Mutations in a minibinder directed at a Streptomyces DUF6968 domain-containing protein

The surface that the binder covered on its target, a DUF6968 domain-containing protein from Streptomyces, comprised the exposed edge of a β-strand, a neighbouring helix bearing leucines and charged residues, an acidic loop and the N-terminal tail. All structures and binding effects described here were computed, and none was measured.

Target sequence: MTPAAHPLGTLIADRRLEAVPRAGEGAPFPLALELGAPYPDPDPSGDWICPCRIDGLDGSEVHEVHGIDGIQALTLAADLLRRLLAQEAEERGLTFTWLGEPGLHAADVLH

Starting binder, 81 residues: MTTYVFKVEYEGKKQYLVIVGKNIKSPKEAYEKAIKIIENLVGKKLKSEEVKDPSSKYYDLLLYDEDDDDYYYLSLIEVYN

Here is the predicted structure of the unmutated complex.
């Protein structure tokens, strides 16, 4: 038995990018950074959960970010996406194109 | 307040869980919450077994149900304030 796919829910923000490998290491490909609406954790802890994902990176798994309120969950979710993008970029030698500007690094496209 | 970033691997897929809380004072407590989250997602209780990785600062857990073929690999990959 596998777990049920975690839904992203209502999309509240996204950013569309083009990931660009090093010359000779593949064609540019699209990515979408996606944030879902934070919602209260059904667990009585009082926490909030912000779902998020990066569409176009080896699957579309939705990540689950907990915070003590919705603002914190949202902030941490955006931070998670930045960290994951930076990790992938370092591992694969990627730069990004955003708004027509090429040669961007992960820190340039989510902050 | 400390933020704990976990990676859950299953069937070749990766899902990340980020945990923070004013009542979470140690990695052990963060692992306990992460396990509960995973159990809620799969709808059943799971056994856990520590797996040592000599290249890792933190220990990993193999989560499983003895009656199923499903295994979930839980890693704590980052801790920050």
């Amino acid at each position: 038995m596998t777990p049920a796919a975690h839904p992203l829910g209502t999309l509240i923000a996204d950013r569309r990018l083009e990931a660009v490998p090093r010359a000779g290491e593949g064609a540019p490909f699209p990515l979408a950074l996606e944030l879902g609406a934070p919602y209260p954790d059904p667990d009585p802890s009082g926490d909030w959960i912000c779902p998020c994902r990066i569409d176009g990176l080896d699957g579309s798994e939705v990540h689950e970010v907990h915070g003590i309120d919705g603002i914190q969950a949202l902030t941490l979710a955006a931070d998670l996406l930045r960290r994951l993008l930076a990790q992938e970029a370092e591992e694969r030698g990627l730069t990004f194109t955003w708004l027509g500007e090429p040669g961007l690094h992960a820190a340039d496209v989510l902050h | 307040m400390t933020t704990y970033v976990f990676k859950v691997e299953y069937e070749g897929k990766k899902q990340y869980l980020v945990i923070v809380g004013k009542n979470i004072k140690s990695p052990k407590e963060a692992y306990e919450k992460a396990i509960k989250i995973i159990e809620n997602l799969v709808g059943k209780k799971l056994k856990s077994e520590e797996v040592k990785d000599p290249s890792s600062k933190y220990y990993d857990l193999l989560l499983y149900d003895e009656d199923d073929d499903d295994y979930y690999y839980l890693s704590l990959i980052e801790v920050y304030n």

In the starting model, the binder's second strand paired with the target's strand edge, through backbone hydrogen bonds from binder Tyr16 and Val18 to target Glu64 and His66. The same two binder residues covered a patch formed by target His63, Val65, Leu80 and Leu84. From the binder's first helix, Lys33 formed a salt bridge with target Asp47, while Glu78 and Tyr80 on its fifth strand met target Arg83 and Asp79. Each candidate was made by mutating the running best, initially this starting binder.

With Y10K/I37Y, affinity for the target was predicted to decrease. Binder Tyr10 had rested against target Pro3, whereas lysine found no lasting partner. Binder Ile37 had lain against target His66, and the larger tyrosine met Glu64 instead. Giving up contact with either target ring could have been costly, but the two effects were not separated.

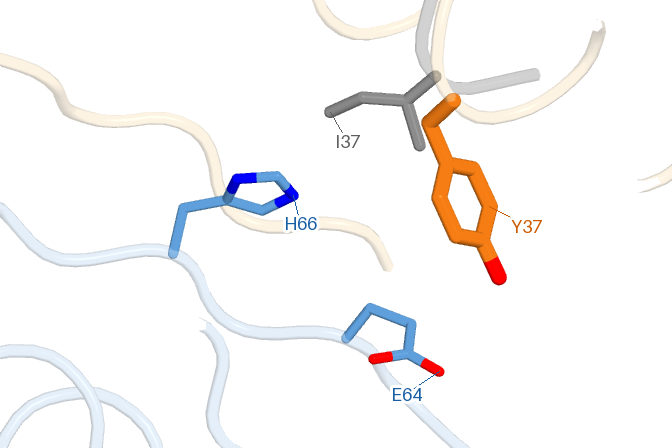
The I37Y site with target Glu64 and His66, showing the old side chain in gray, the new one in orange and target residues in blue. Throughout, dashed lines are the polar contacts of just the one model drawn; only those that persist from model to model count as bonds in the text.

M1L/V18L likely made the design a far looser binder than the running best. Binder Leu1 still touched target Ile68, and Leu18 kept valine's backbone bonds and its contacts with target Val65 and Leu80. Nearby, binder Val20 exchanged target Gly67 for Gln72 and gained a backbone bond to His66. These contacts did not explain so large a loss, although β-branched valine generally suits a strand better than leucine.

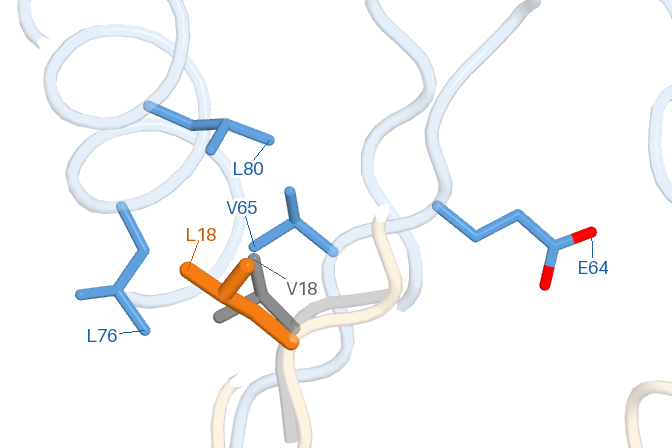
The V18L site with target Glu64, Val65, Leu76 and Leu80.

K33P/E78R greatly weakened predicted affinity, and the binder could no longer be placed reliably on the target. Binder Lys33 and Glu78 had formed salt bridges with target Asp47 and Arg83, respectively. Proline tends to disrupt a helix, and arginine at position 78 would face another positive charge, so either mutation might have been responsible.

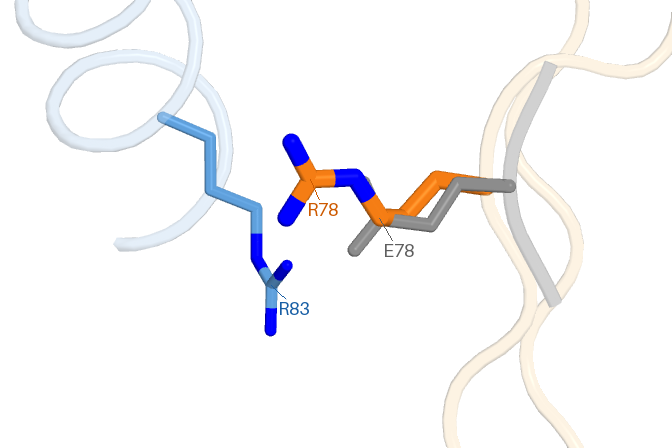
E78R beside target Arg83, with the variant superimposed on the earlier design's pose.

Carrying V20A/N40R, the modelled complex appeared more stable than the running best. Binder Asn40, in the first helix, had lacked a steady partner, but arginine reached target Pro42 and formed a salt bridge with Glu64, against which binder Leu41 also settled. Binder Ala20 gave up valine's contacts with target Gly67 and Leu76 and gained a backbone bond to His66. A long, positive side chain plausibly suited this acidic region, though neither mutation was tested alone. Both were carried forward.

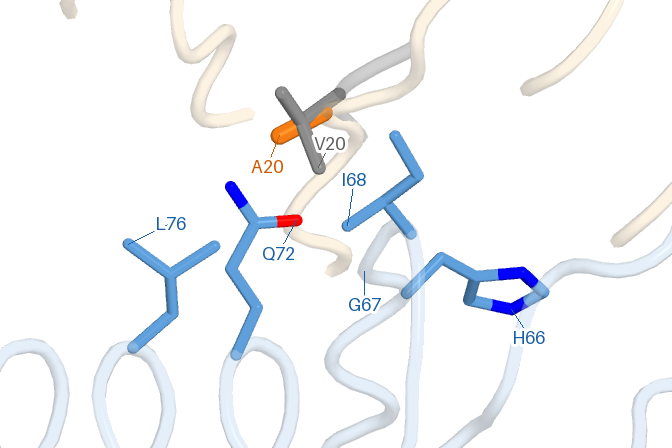
The V20A site with target His66, Gly67, Ile68, Gln72 and Leu76.

On introducing L17H/I38W, affinity was expected to fall. Binder position 17 only grazed target Glu64 with either side chain, while Trp38 reached target Pro3, which isoleucine had not. Other contacts appeared, including a salt bridge from binder Lys14 to target Glu88, and the backbone bond of binder Ala20 disappeared. The interface offered no clear explanation; the new side chains may have fitted the binder's own fold poorly.

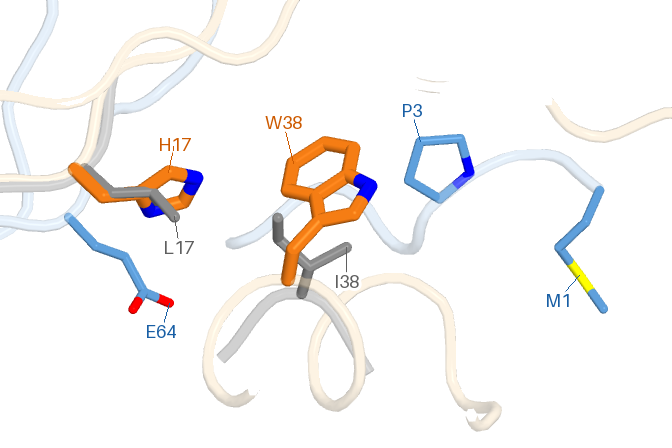
I38W and L17H with target Met1, Pro3 and Glu64.

R40M/E78N was predicted to give a looser binder than the running best. Binder Met40 kept neither of arginine's contacts with target Pro42 and Glu64, and binder Asn78 lost the salt bridge to target Arg83. Removing complementary charges at both sites probably outweighed the pairing gained between binder Lys14 and target Glu88.

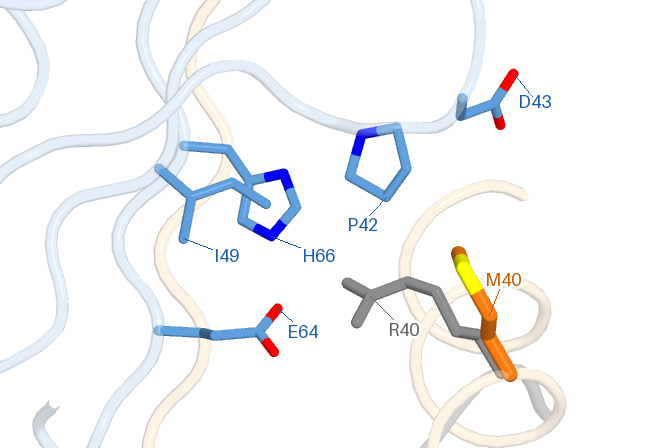
The R40M site with target Pro42, Asp43, Ile49, Glu64 and His66.

For V8W/L41Y, the computed result was weaker affinity. Binder Trp8, on the first strand, reached target Pro3 where valine had made no regular contact. Binder Tyr41 stayed against target Glu64, hydrogen-bonded to it and also touched His6, while binder Arg40 moved from target Pro42 to Asp41. The added contacts brought no net benefit, perhaps because two large rings were hard to accommodate near the target's tail.

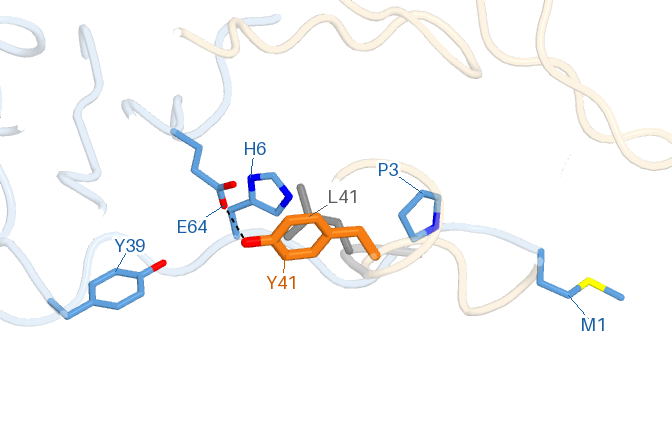
The L41Y site with target Met1, Pro3, His6, Tyr39 and Glu64.

With K13E/Q15A in the second strand, the modelled complex appeared less stable than the running best. Binder Lys13 had lain against target Glu61, and glutamate brought a like charge to the same place. Binder Gln15 had touched that glutamate of the target and hydrogen-bonded to the backbone of target Val62, but alanine scarcely reached either. Repulsion and the missing bond were both plausible causes.

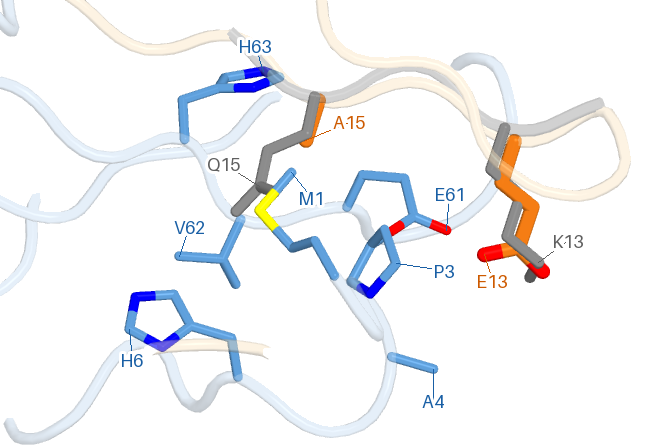
K13E and Q15A with target Glu61, Val62, His63 and residues of the N-terminal tail.

In the case of E11K/R40F, predicted affinity dropped sharply. Binder position 11, in a loop, had no persistent target contact before or after. Binder Phe40 preserved the contact with target Pro42 but could not form a salt bridge with Glu64. Together with the methionine candidate, this suggested that hydrophobic bulk was no substitute for positive charge at position 40, although both candidates carried a second mutation.

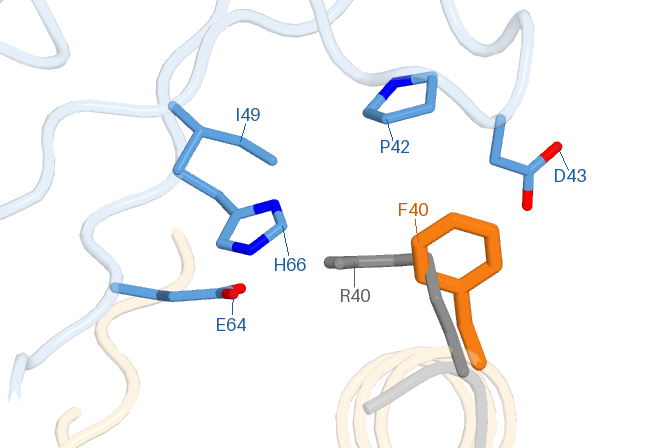
The R40F site with target Pro42, Asp43, Ile49, Glu64 and His66.

V8Y/Y72I likely loosened binding relative to the running best, according to the calculation. Binder Tyr8 gained a hydrogen bond to target His6, and binder Ile72 sat against target Met1, which tyrosine had only brushed. Among other shifts, binder Leu41 lost its contact with target Glu64. The mostly favourable-looking changes did not account for the outcome, but both aromatic replacements of binder Val8 had now accompanied a decline.

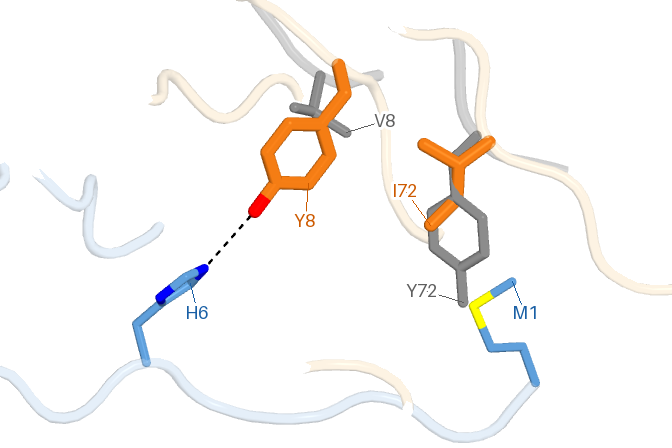
Y72I and V8Y with target Met1 and His6.

E11F/K33R left predicted affinity about as it was. Binder Phe11, like the glutamate before it, stayed out of the interface. Binder Arg33 traded lysine's salt bridge with target Asp47 for bridges to Asp41 and Asp43 and a hydrogen bond to Ser45. The acidic loop seemed to accept either positive side chain, and the mutations were not retained.

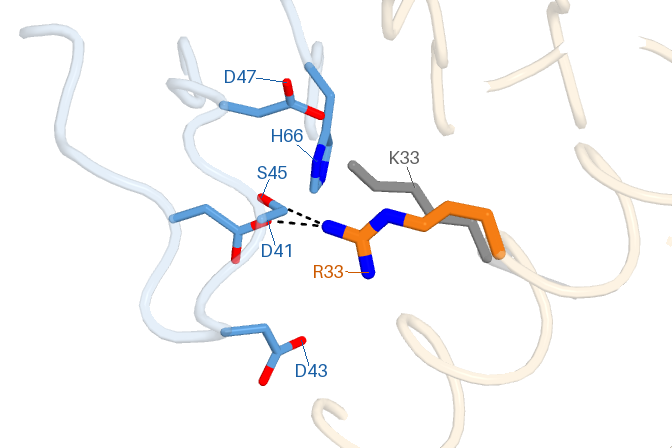
The K33R site with target Asp41, Asp43, Ser45, Asp47 and His66.

Carrying L41N/E49K, the complex was computed to be more stable than the running best. Binder Leu41 had simply leaned on target Glu64, whereas asparagine hydrogen-bonded to both Glu64 and His6. Binder Arg40 added a salt bridge to target Asp41 and a contact with Asp43, and binder Leu17 closed against target Glu64, although binder Ala20 lost its backbone bond. A compact polar residue probably suited these polar neighbours. Binder position 49 made no steady contact, but its charge reversal could have helped at a distance against an acidic target. Both mutations joined V20A/N40R in the running best.

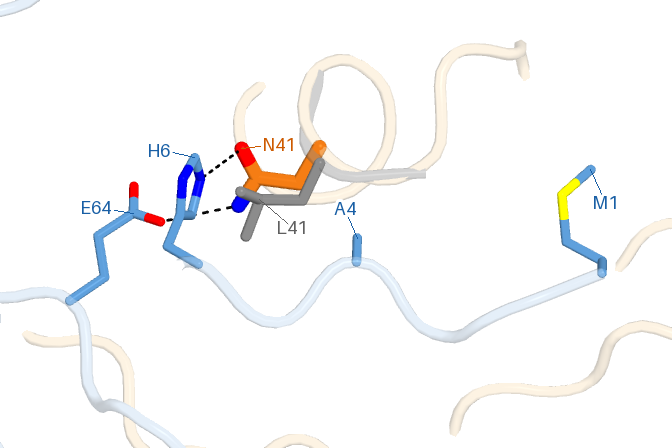
The L41N site with target Met1, Ala4, His6 and Glu64.

With T3V/N23K, affinity was expected to stay about level. Binder Val3 made fuller contact with target Leu76 than threonine had, and binder Lys23, at a previously unengaged loop position, hydrogen-bonded to the backbone of target Ser45. Meanwhile, binder Arg40 no longer lay against target Asp43, and binder Asn41 lost its bond to target His6. Gains and losses may have cancelled, and the running best was unchanged.

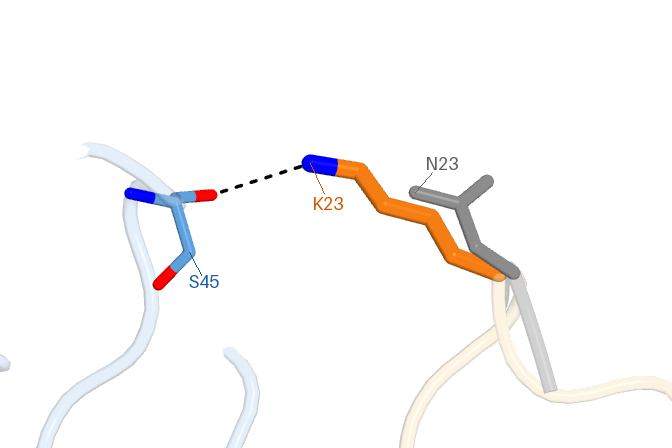
The N23K site with target Ser45.

T3V/E29N made the binder neither tighter nor looser in the prediction, and was not kept. Binder Val3 again met target Leu76, while binder position 29, in the first helix, had no regular partner in either form. A few peripheral contacts formed, and the bond from binder Asn41 to target His6 was again lost. The added hydrophobic contact thus brought no evident advantage in either pairing.

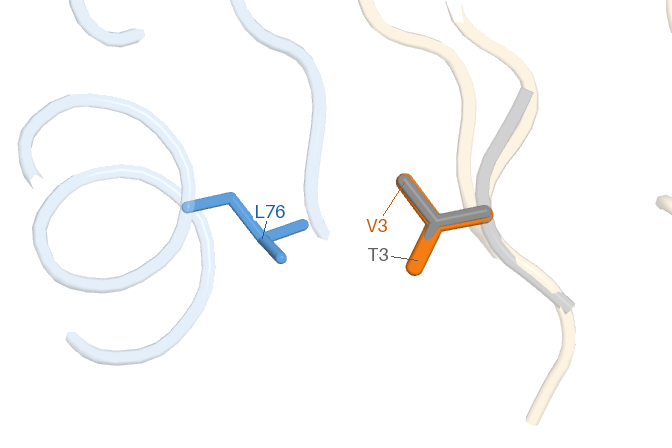
The T3V site with target Leu76.

K14L/V18K weakened computed affinity. Binder Lys14 had made backbone hydrogen bonds with target Gly59 and Glu61, which gave way to a leucine contact with Asp58. Binder Lys18 preserved the strand pairing and reached target Leu76 and Asp79, forming a salt bridge with the latter, but it brought a charge onto a hydrophobic patch and close to target Arg83. Binder Arg40 and Asn41 also lost interactions. The misplaced charge or the shortened pairing could have caused the decline.

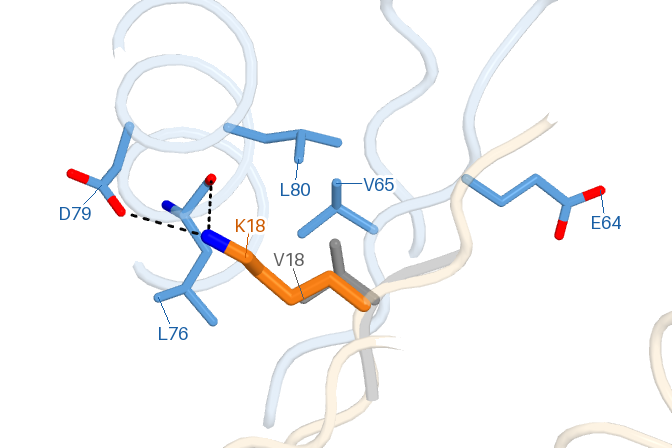
The V18K site with target Glu64, Val65, Leu76, Asp79 and Leu80.

Bearing D69P/V79I, the modelled complex appeared about as stable as the running best, which it did not replace. Neither position on the binder's fifth strand engaged the target before or after. Binder Ala20 regained its backbone bond to target His66 and binder Arg40 lost its bridge to target Glu64, with little apparent net effect.

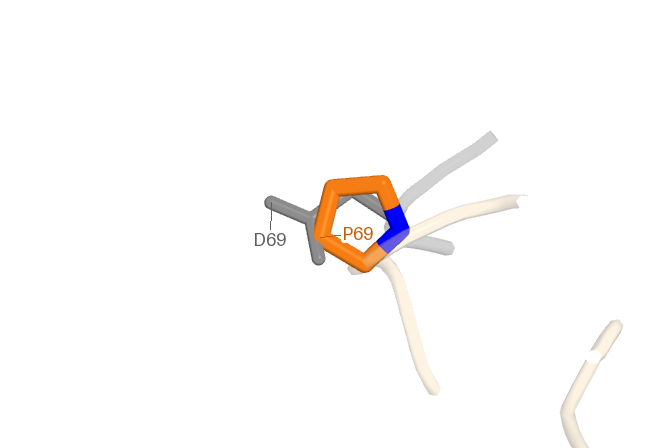
The D69P site, with no target residue near enough to be drawn.

After K52D/Y73A, affinity was predicted to remain much the same, and neither mutation was adopted. Binder positions 52, in a loop, and 73, on the fifth strand, had no sustained contact with the target in either version, which probably explained the tolerance. A new contact between binder Tyr10 and target Thr2 made no discernible difference.

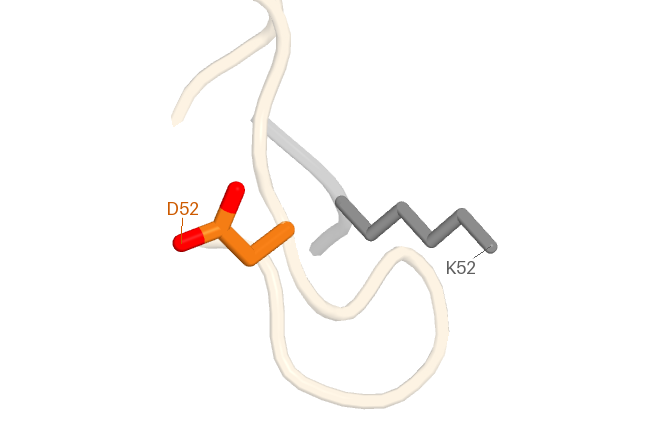
The K52D site, with the earlier binder superimposed on the new pose and no target residue within drawing range.

K52D/D69P likewise gave a binder predicted to be neither tighter nor looser than the running best. Both sites again stayed clear of the target. Hydrogen bonds from binder Ala20 and Tyr72 to the backbone of target His66 and Met1, respectively, reappeared without evident benefit, suggesting that neither was decisive.

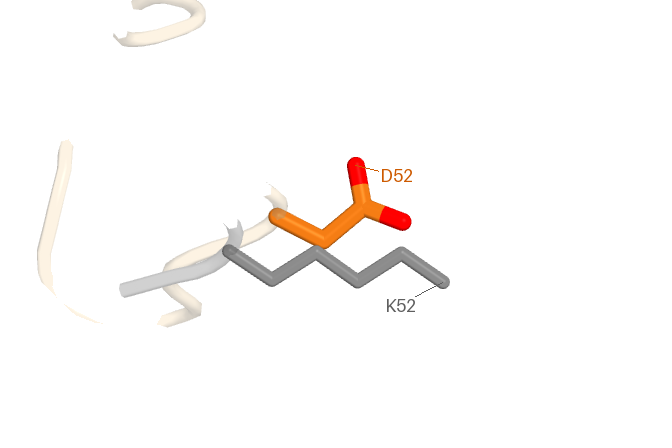
The K52D site, with no target residue close enough to show.

The best design overall carried V20A/N40R/L41N/E49K. It was predicted to bind better than the starting binder, and its interface was modelled with confidence.

Final binder sequence: MTTYVFKVEYEGKKQYLVIAGKNIKSPKEAYEKAIKIIERNVGKKLKSKEVKDPSSKYYDLLLYDEDDDDYYYLSLIEVYN

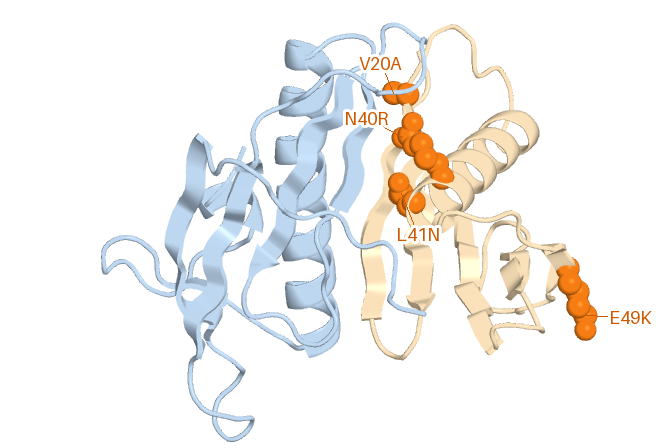
The whole final complex, with the target in pale blue, the binder in pale orange and side chains that differ from the start as orange spheres.

Because mutations were made in pairs, the preferences of single positions remained inferences. The predictions favoured a binder strand paired along the target's strand edge through positions 14, 16 and 18, with Tyr16 and a compact Val18 covering the patch around target Val65, Leu80 and Leu84. On the binder's first helix, they favoured lysine or arginine at 33 and arginine at 40, facing the target's acidic loop and Glu64, and a small hydrogen-bonding asparagine at 41, facing target His6 and Glu64. The best design also kept binder Tyr10 against target Pro3, binder Lys13 and Gln15 beside target Glu61 and Val62, binder Ile37 against target His66, and binder Glu78 and Tyr80 opposite target Arg83 and Asp79.

The predictions disfavoured candidates with a longer or charged residue at binder position 18, proline at 33, a hydrophobic residue at 40, large aromatics at 8, 37, 38 or 41, or like charges opposite target Glu61 and Arg83. Mutations at binder positions 3, 23, 29, 52, 69, 73 and 79 changed little. New contacts alone were a poor guide to predicted affinity, which was best served by preserving the paired strand and matching the charge and polarity of the surface beside it.